Biochemist: This site on an AMMECR1 domain-containing protein from Gammaproteobacteria mixes greasy side chains with arginines and lysine. How does a binder cover the hydrocarbon while accommodating the charges?

The target is: MPVSSSIELSTGDKACLLDLIWQVIDQGLTRGRLVLPQPPESEALLTPAACFVTLHKAGELRGCIGRVDASDPLWQCACENAYSAAFKDRRFAPLQDDERDALSLEISILSPLVPIDNQGEGALRSTLRPNVDGLLMDDGQRRALFLPSVWQSLPAPRDFVDALKQKGGWPQDYWRDTITLHRFTTEVISS

The starting 64-residue minibinder is: MKNLSYEELKEAAKEFMKKQGREVDFENEEELRKFLGFGDILGDPFFILFFKFFIDYKKKVLNR

In silico complex, binder last:
Amino acid sequence: MPVSSSIELSTGDKACLLDLIWQVIDQGLTRGRLVLPQPPESEALLTPAACFVTLHKAGELRGCIGRVDASDPLWQCACENAYSAAFKDRRFAPLQDDERDALSLEISILSPLVPIDNQGEGALRSTLRPNVDGLLMDDGQRRALFLPSVWQSLPAPRDFVDALKQKGGWPQDYWRDTITLHRFTTEVISS
Amino acid sequence: MKNLSYEELKEAAKEFMKKQGREVDFENEEELRKFLGFGDILGDPFFILFFKFFIDYKKKVLNR
Repeated sequence: MPVSSSIELSTGDKACLLDLIWQVIDQGLTRGRLVLPQPPESEALLTPAACFVTLHKAGELRGCIGRVDASDPLWQCACENAYSAAFKDRRFAPLQDDERDALSLEISILSPLVPIDNQGEGALRSTLRPNVDGLLMDDGQRRALFLPSVWQSLPAPRDFVDALKQKGGWPQDYWRDTITLHRFTTEVISS
Repeated sequence: MKNLSYEELKEAAKEFMKKQGREVDFENEEELRKFLGFGDILGDPFFILFFKFFIDYKKKVLNR
């Protein structure tokens, strides 16, 4: 399924990216700071892209940091987000050495954002593709985003949009024609 | 839907984190909202877990 400007990662690219992230986590544990590795030679990993990094410890959420800004190379974005997920996600204590063996990671690489014409909330609900679309909603003052994986928890489009509005701080009856909407997909790499 | 008061949201968050085996506290509403993932794309999985808890919490504790 082609998405305009999607990054396509080889098996070797995926392995390299995971290795760089583990290096960053391990350096964070030993040195207490972000130590970026040498840039990889892979053109795909050097291509700008947005990503989210999610950490689990023995199957439980342990950190999640990401951003939609695609100005940095993918490898650098992933490494910085991994460090932040492990050590700077305030919802969790900084990662400790004795947690390392139970840690697993997931990288969600975002496709470019594709505008959706705002024809109202009902039209949005009808247009969204469950288990495919991530959604960014922005009204100029606030914005909120859900990754496609959220559909696994909120499979009905009404629930998906309602929850996104709550995440963004919008009332349930709020909708304005000035709201901008973007959809995207993700490629997920797991350790 | 009306926004919850800061105190109501704080108590819901503290109860949620207690179920996760953690004690938390917050200095202000902005810190609390950022922690929970409101207005930020941080922690989609975390926000969803809290959101599902929060719907039940509103029904059982706040009668909403």

Structural biologist: Every structure and binding outcome here is computed, not measured. Each trial modifies the working design, the best so far, and only improvements carry forward.

Biochemist: Binder Asp44, in helix 3, touches target Phe146, hydrogen-bonds to the Leu147 backbone and forms a salt bridge with Lys167. Should Asp44 to Lys be avoided?

Structural biologist: Yes, predicted binding drops sharply, and no reliable pose emerges. Placing a positive charge beside target Lys167 probably turns attraction into repulsion.

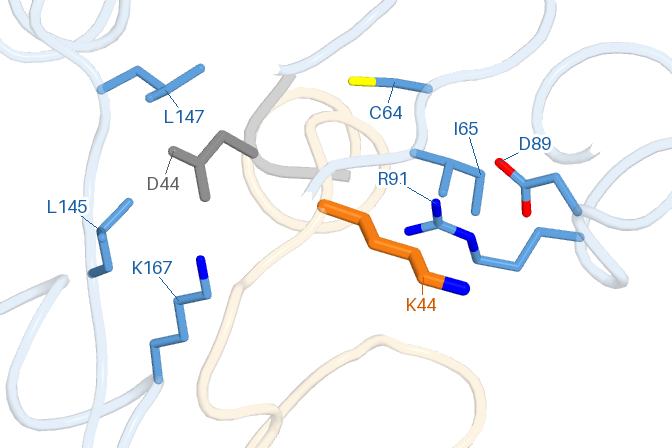
Asp44 to Lys near target Leu147 and Lys167, with the old side chain gray, the new one orange and target residues blue. Dashes in these pictures mark polar contacts in a single prediction; some don't hold up in repeat predictions, and the text doesn't count them.

Biochemist: The binder's loop residue Phe38 rests against target Gln166 and Lys167. Is binding gained or reduced with Phe38 to Ile?

Structural biologist: Neither; the prediction is about the same. Isoleucine still meets target Lys167, so the ring seems dispensable, but the working design keeps Phe38.

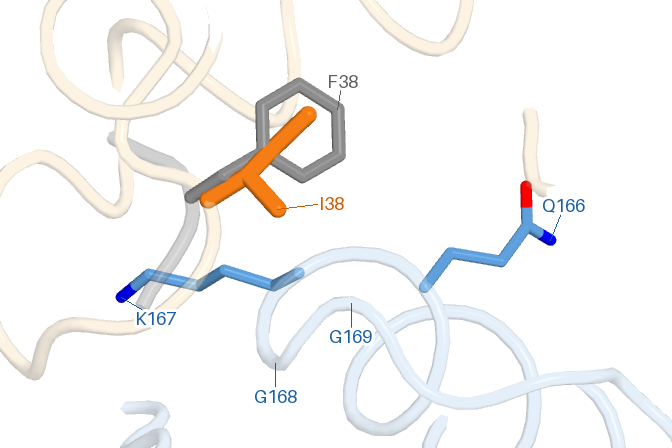
Phe38 to Ile beside target Gln166 and Lys167.

Biochemist: Next come Gly43 to Pro, Asp44 to Ser and Lys58 to Glu. The glycine grazes target Cys64 and Arg91, the aspartate pairs with Lys167, and the lysine has no steady partner. How should this variant rank against the working design?

Structural biologist: About level in predicted binding. Proline settles against target Cys64. Serine loses the salt bridge but hydrogen-bonds to the target backbone at Leu145 and Leu147, which may compensate.

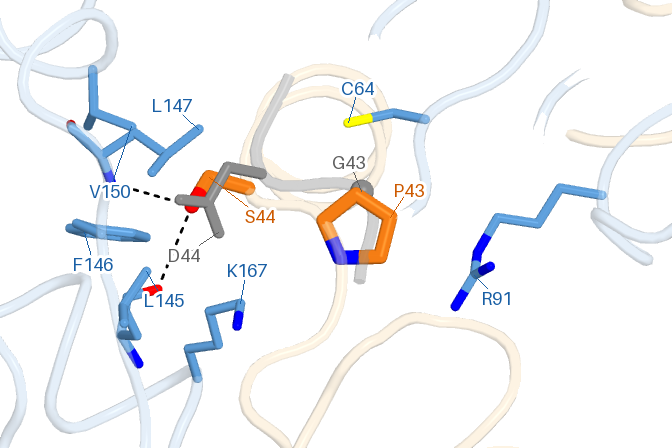
Asp44 to Ser and Gly43 to Pro near target Cys64, Leu145 and Leu147.

Biochemist: Binder Arg22 contacts target Arg91 and Phe92; binder Phe35, Arg90 and Arg91; binder Phe47, Phe146 and Lys167. Should I expect Arg22 to Tyr, Phe35 to Met and Phe47 to Tyr together to leave binding intact, or change it?

Structural biologist: Change it, for the worse, in the prediction. The binder has no dependable placement, so contacts cannot identify the responsible substitution.

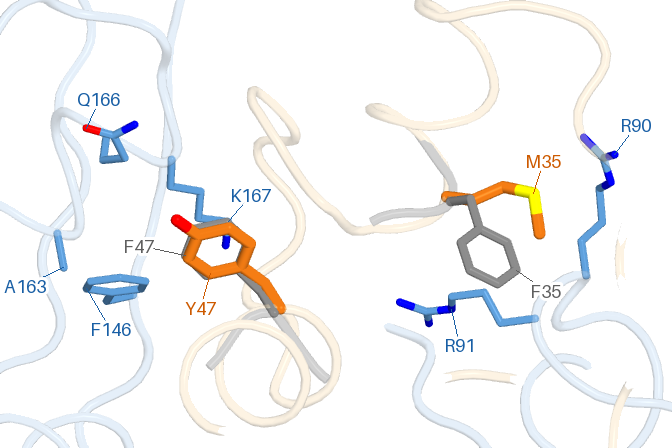
Phe47 to Tyr and Phe35 to Met near target Arg90, Arg91, Phe146 and Lys167.

Biochemist: Binder Lys2 has no steady contact, while Leu42 and Gly43 only brush the target around Cys64 and Arg91. Can I order Lys2 to Ala, Leu42 to Ser and Gly43 to Pro without worrying about losing binding?

Structural biologist: Yes, binding is predicted to improve, and all three carry forward. Proline lies against target Cys64 and Arg91, while alanine skims Trp170 and serine Lys167. Proline may stiffen the loop, though its contribution isn't isolated.

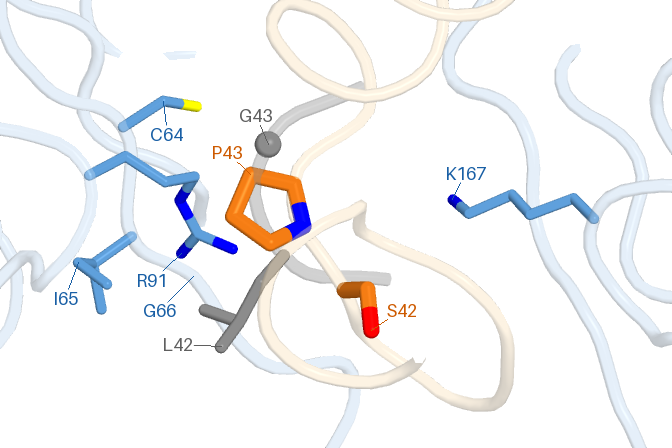
Leu42 to Ser and Gly43 to Pro near target Cys64, Arg91 and Lys167.

Biochemist: Binder Asp44 still pairs with target Lys167, and binder Leu49 touches target Leu61. Should Asp44 to Thr with Leu49 to Ala be avoided?

Structural biologist: Not necessarily; the pair is computed to be neutral and isn't kept. The salt bridge and leucine contact disappear, but threonine touches target Phe146 and hydrogen-bonds to the Leu145 backbone. A small hydroxyl side chain again seems an adequate substitute.

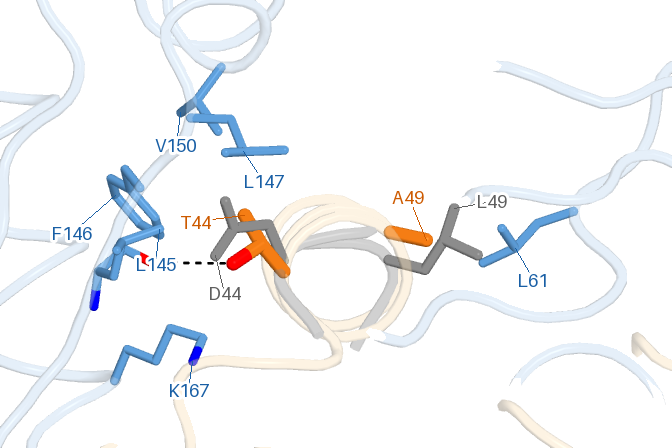
Asp44 to Thr and Leu49 to Ala near target Leu61, Leu145 and Phe146.

Biochemist: Is binding gained or reduced with Gly39 to Ser, Ile41 to Leu and Phe46 to Ile? The glycine shares a backbone hydrogen bond with target Lys167, the isoleucine touches Arg67 and Val68, and the phenylalanine meets Leu61 and Arg91.

Structural biologist: Reduced, as modelled. Binder Leu41 reaches target Val68, Arg143 and Leu145, and Ile46 adds target Phe92, but Ser39 loses the backbone bond. The loop may need glycine's flexibility, although any of the three could be responsible.

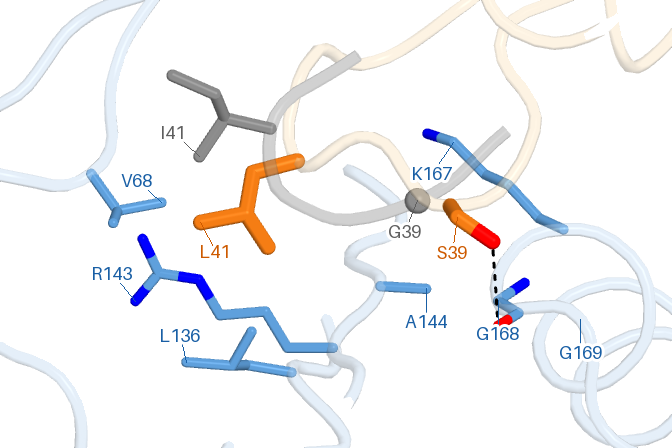
Ile41 to Leu and Gly39 to Ser near target Val68, Arg143 and Lys167.

Biochemist: Binder Pro43 sits against target Cys64 and Arg91, and Phe51, in helix 3, against target Ala163. How should Pro43 to Gly with Phe51 to Tyr rank?

Structural biologist: Above the working design in predicted binding, so both are adopted. Glycine makes only glancing contacts, while tyrosine keeps target Ala163 and adds packing and a hydrogen bond with Gln166. Its hydroxyl plausibly suits that polar neighbor, but the loop changes too.

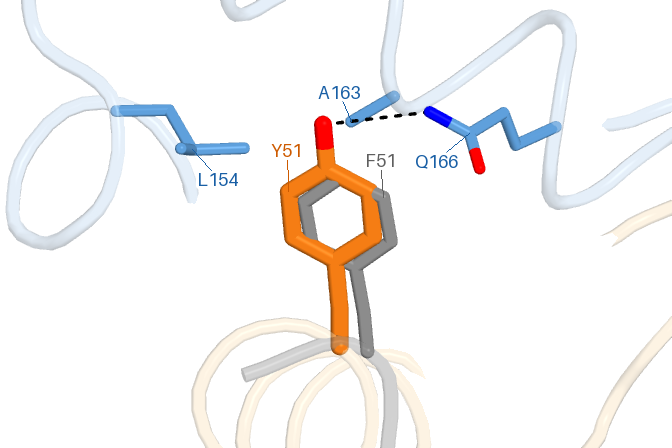
Phe51 to Tyr beside target Ala163 and Gln166.

Biochemist: Binder Phe38 still leans on target Gln166 and Lys167. In this background, should I expect Phe38 to Ile to leave binding intact, or change it?

Structural biologist: Change it, for the better, the prediction says, and it stays. Isoleucine only grazes those residues and target Gly169, so local contacts don't explain the gain. Binder Ala2 now meets target Pro171, perhaps reflecting a shift in seating. A substitution's effect evidently can depend on its background.

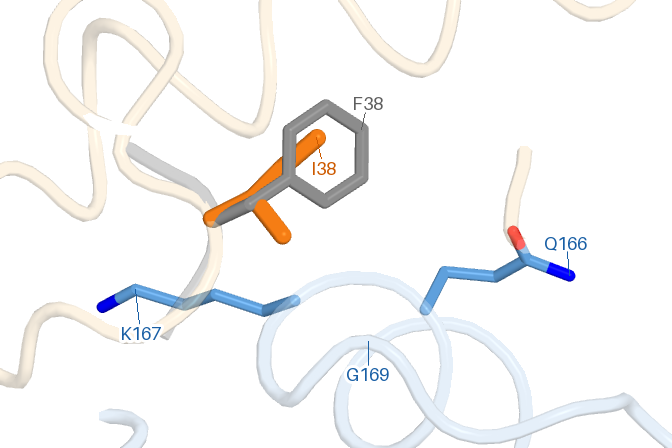
Phe38 to Ile near target Gln166, Lys167 and Gly169.

Biochemist: Can I order Ile41 to Val, Gly43 to Pro and Lys52 to Phe without risking binding? The isoleucine touches target Phe52, Arg67, Val68, Arg143 and Leu145, the glycine brushes Cys64, and the lysine meets Ser153.

Structural biologist: Yes, modelled binding improves, and all three join the working design. Valine retains target Arg143 and Leu145, proline nestles against target Phe52 and Cys64, and the binder's new Phe52 covers target Ser153 and Leu154. Added nonpolar packing is a plausible cause, with no single substitution assured of the credit.

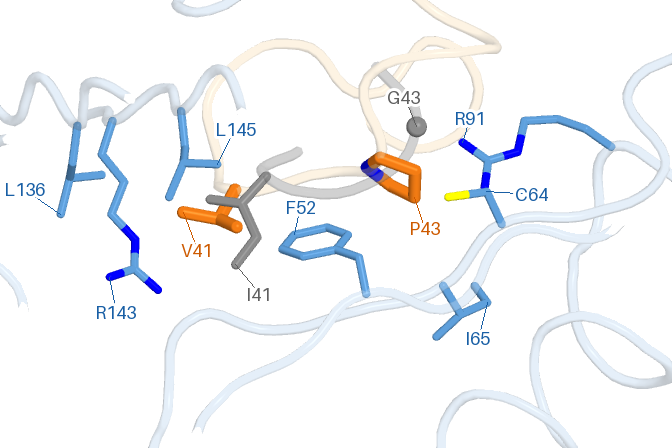
Ile41 to Val and Gly43 to Pro near target Phe52, Cys64, Arg143 and Leu145.

Biochemist: Binder Phe35 lies on target Arg90 and Arg91, Leu49 skims target Leu61, and binder Phe52 covers target Ser153 and Leu154. Should the combination of Phe35 to Ile, Leu49 to Met and Phe52 to Met be avoided?

Structural biologist: Yes, predicted binding falls steeply. Met49 gains packing with target Leu61, but Ile35 scarcely reaches the arginines and Met52 loses target Ser153. Losing either broad aromatic face could be costly.

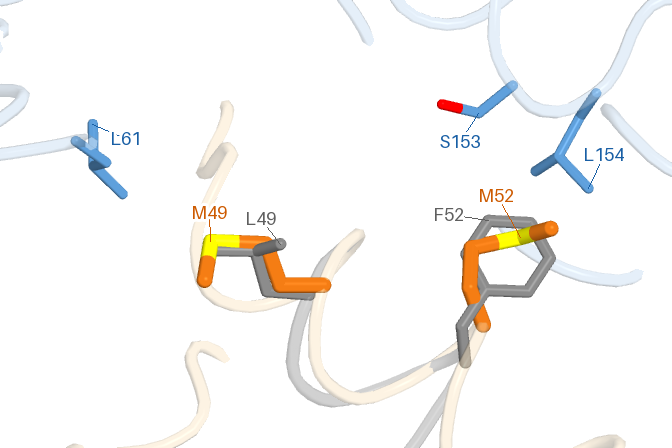
Phe52 to Met and Leu49 to Met near target Leu61, Ser153 and Leu154.

Biochemist: Binder Glu15, in helix 1, makes no lasting target contact. Is binding gained or reduced with Glu15 to Ala?

Structural biologist: Neither; computed binding is essentially unchanged. Alanine finds no partner either, as expected away from the interface.

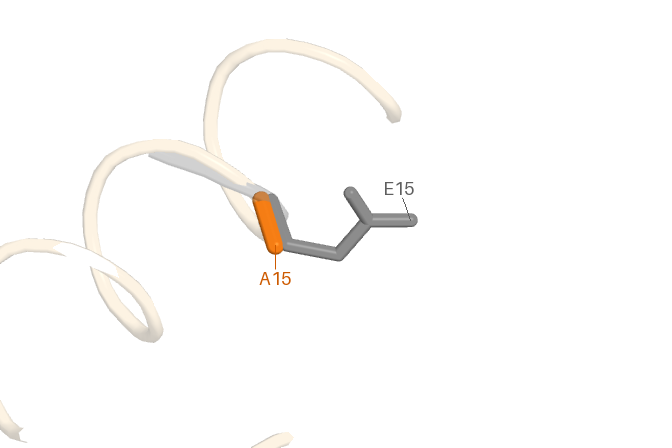
Glu15 to Ala, with no target residue close enough to draw.

Biochemist: How should Phe35 to Gln rank, replacing the helix 2 ring that rests on target Arg90 and Arg91?

Structural biologist: Far below the working design in predicted binding, with no trustworthy pose. Arginine offers a hydrocarbon stem and a flat cationic end, both suited to aromatic partners. A polar amide probably cannot replace that packing.

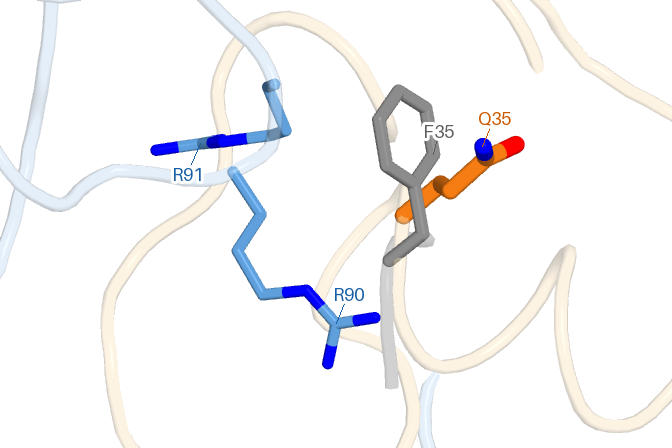
Phe35 to Gln beside target Arg90 and Arg91.

Biochemist: Binder Arg22 touches target Phe92 and bonds to the Arg91 backbone, Glu31 forms a salt bridge with target Arg90, and Ser42's backbone bonds to target Lys167. Should I expect Arg22 to Glu, Glu31 to Leu and Ser42 to Leu to leave binding intact, or change it?

Structural biologist: Change it, much for the worse, by prediction. Leu42 keeps the backbone bond and adds target Phe52, but binder positions 22 and 31 both disengage. Losing their hold on the target's arginine loop may explain the drop.

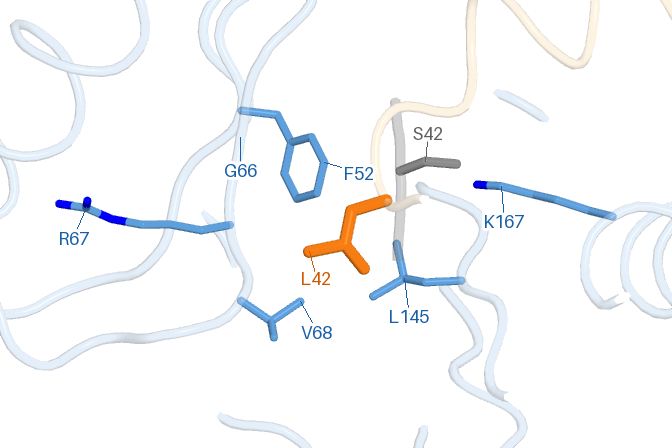
Ser42 to Leu near target Phe52 and Lys167.

Biochemist: Given those contacts with target Arg91 and Phe92, can I order Arg22 to Gln alone without losing binding?

Structural biologist: Yes, binding is expected to hold steady, though Arg22 stays. Glutamine only brushes target Arg90, Arg91 and Phe92, suggesting that the original contacts are dispensable on their own.

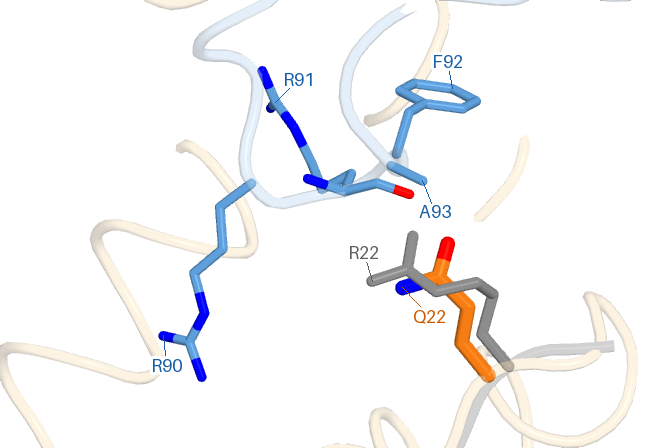
Arg22 to Gln near target Arg90, Arg91 and Phe92.

Biochemist: Binder Phe35 spans target Arg90 and Arg91. Should Phe35 to Leu be avoided?

Structural biologist: Yes, predicted binding drops greatly. Leucine keeps only target Arg91, and binder Gly39 and Asp40 lose a backbone bond and a salt bridge, respectively, with target Arg143. Hydrophobicity alone seems insufficient without the ring's reach and flatness.

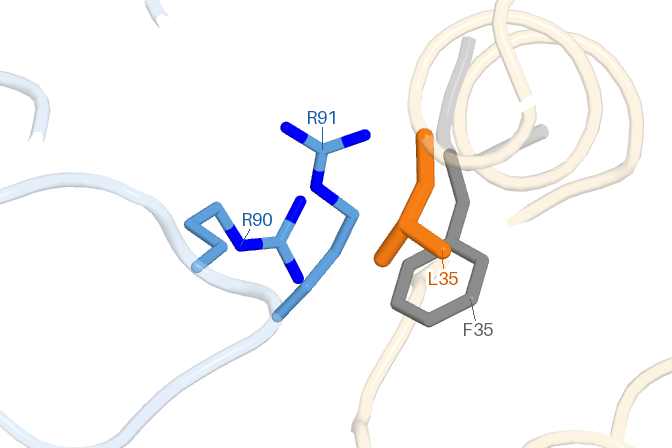
Phe35 to Leu beside target Arg90 and Arg91.

Biochemist: Which design comes out best?

Structural biologist: The one carrying Lys2 to Ala, Phe38 to Ile, Ile41 to Val, Leu42 to Ser, Gly43 to Pro, Phe51 to Tyr and Lys52 to Phe. Its interface is confidently modelled, and its predicted binding is far better than the starting design's.

Its sequence is: MANLSYEELKEAAKEFMKKQGREVDFENEEELRKFLGIGDVSPDPFFILFYFFFIDYKKKVLNR

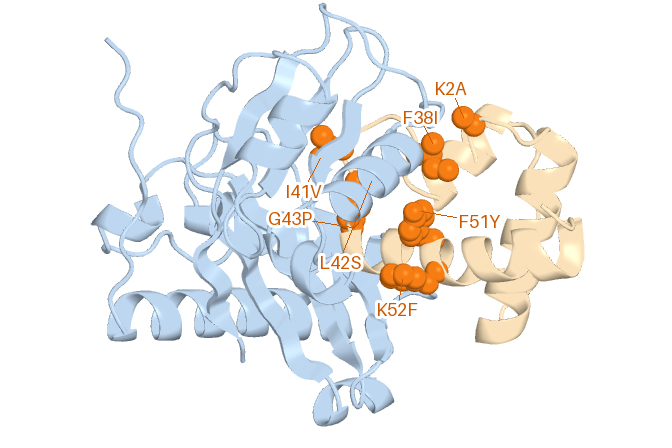
The final complex, with the target pale blue, the binder pale orange and side chains that differ from the start as orange spheres.

Biochemist: So what does this target want from a binder?

Structural biologist: The predictions most clearly favor phenylalanine at binder position 35, against target Arg90 and Arg91, with binder Glu31 supplying a nearby countercharge. At binder position 44 they favor a small hydrogen-bonding side chain: aspartate, with serine or threonine tolerated in the combinations tried.

In the favored binder loop, Gly39, Asp40 and Ser42 make backbone hydrogen bonds to target Arg143 or Lys167, alongside Ile38 and compact packing from Val41 and Pro43. In helix 3, Phe47 and Ile48 cover target Phe146, while Tyr51 and Phe52 extend aromatic contact to target Ala163 and Leu154, although both arrive with other substitutions.

The predictions argue against lysine at binder position 44, leucine or glutamine at 35, and, less certainly, replacing Gly39 or giving up the contacts of Arg22 and Glu31 together.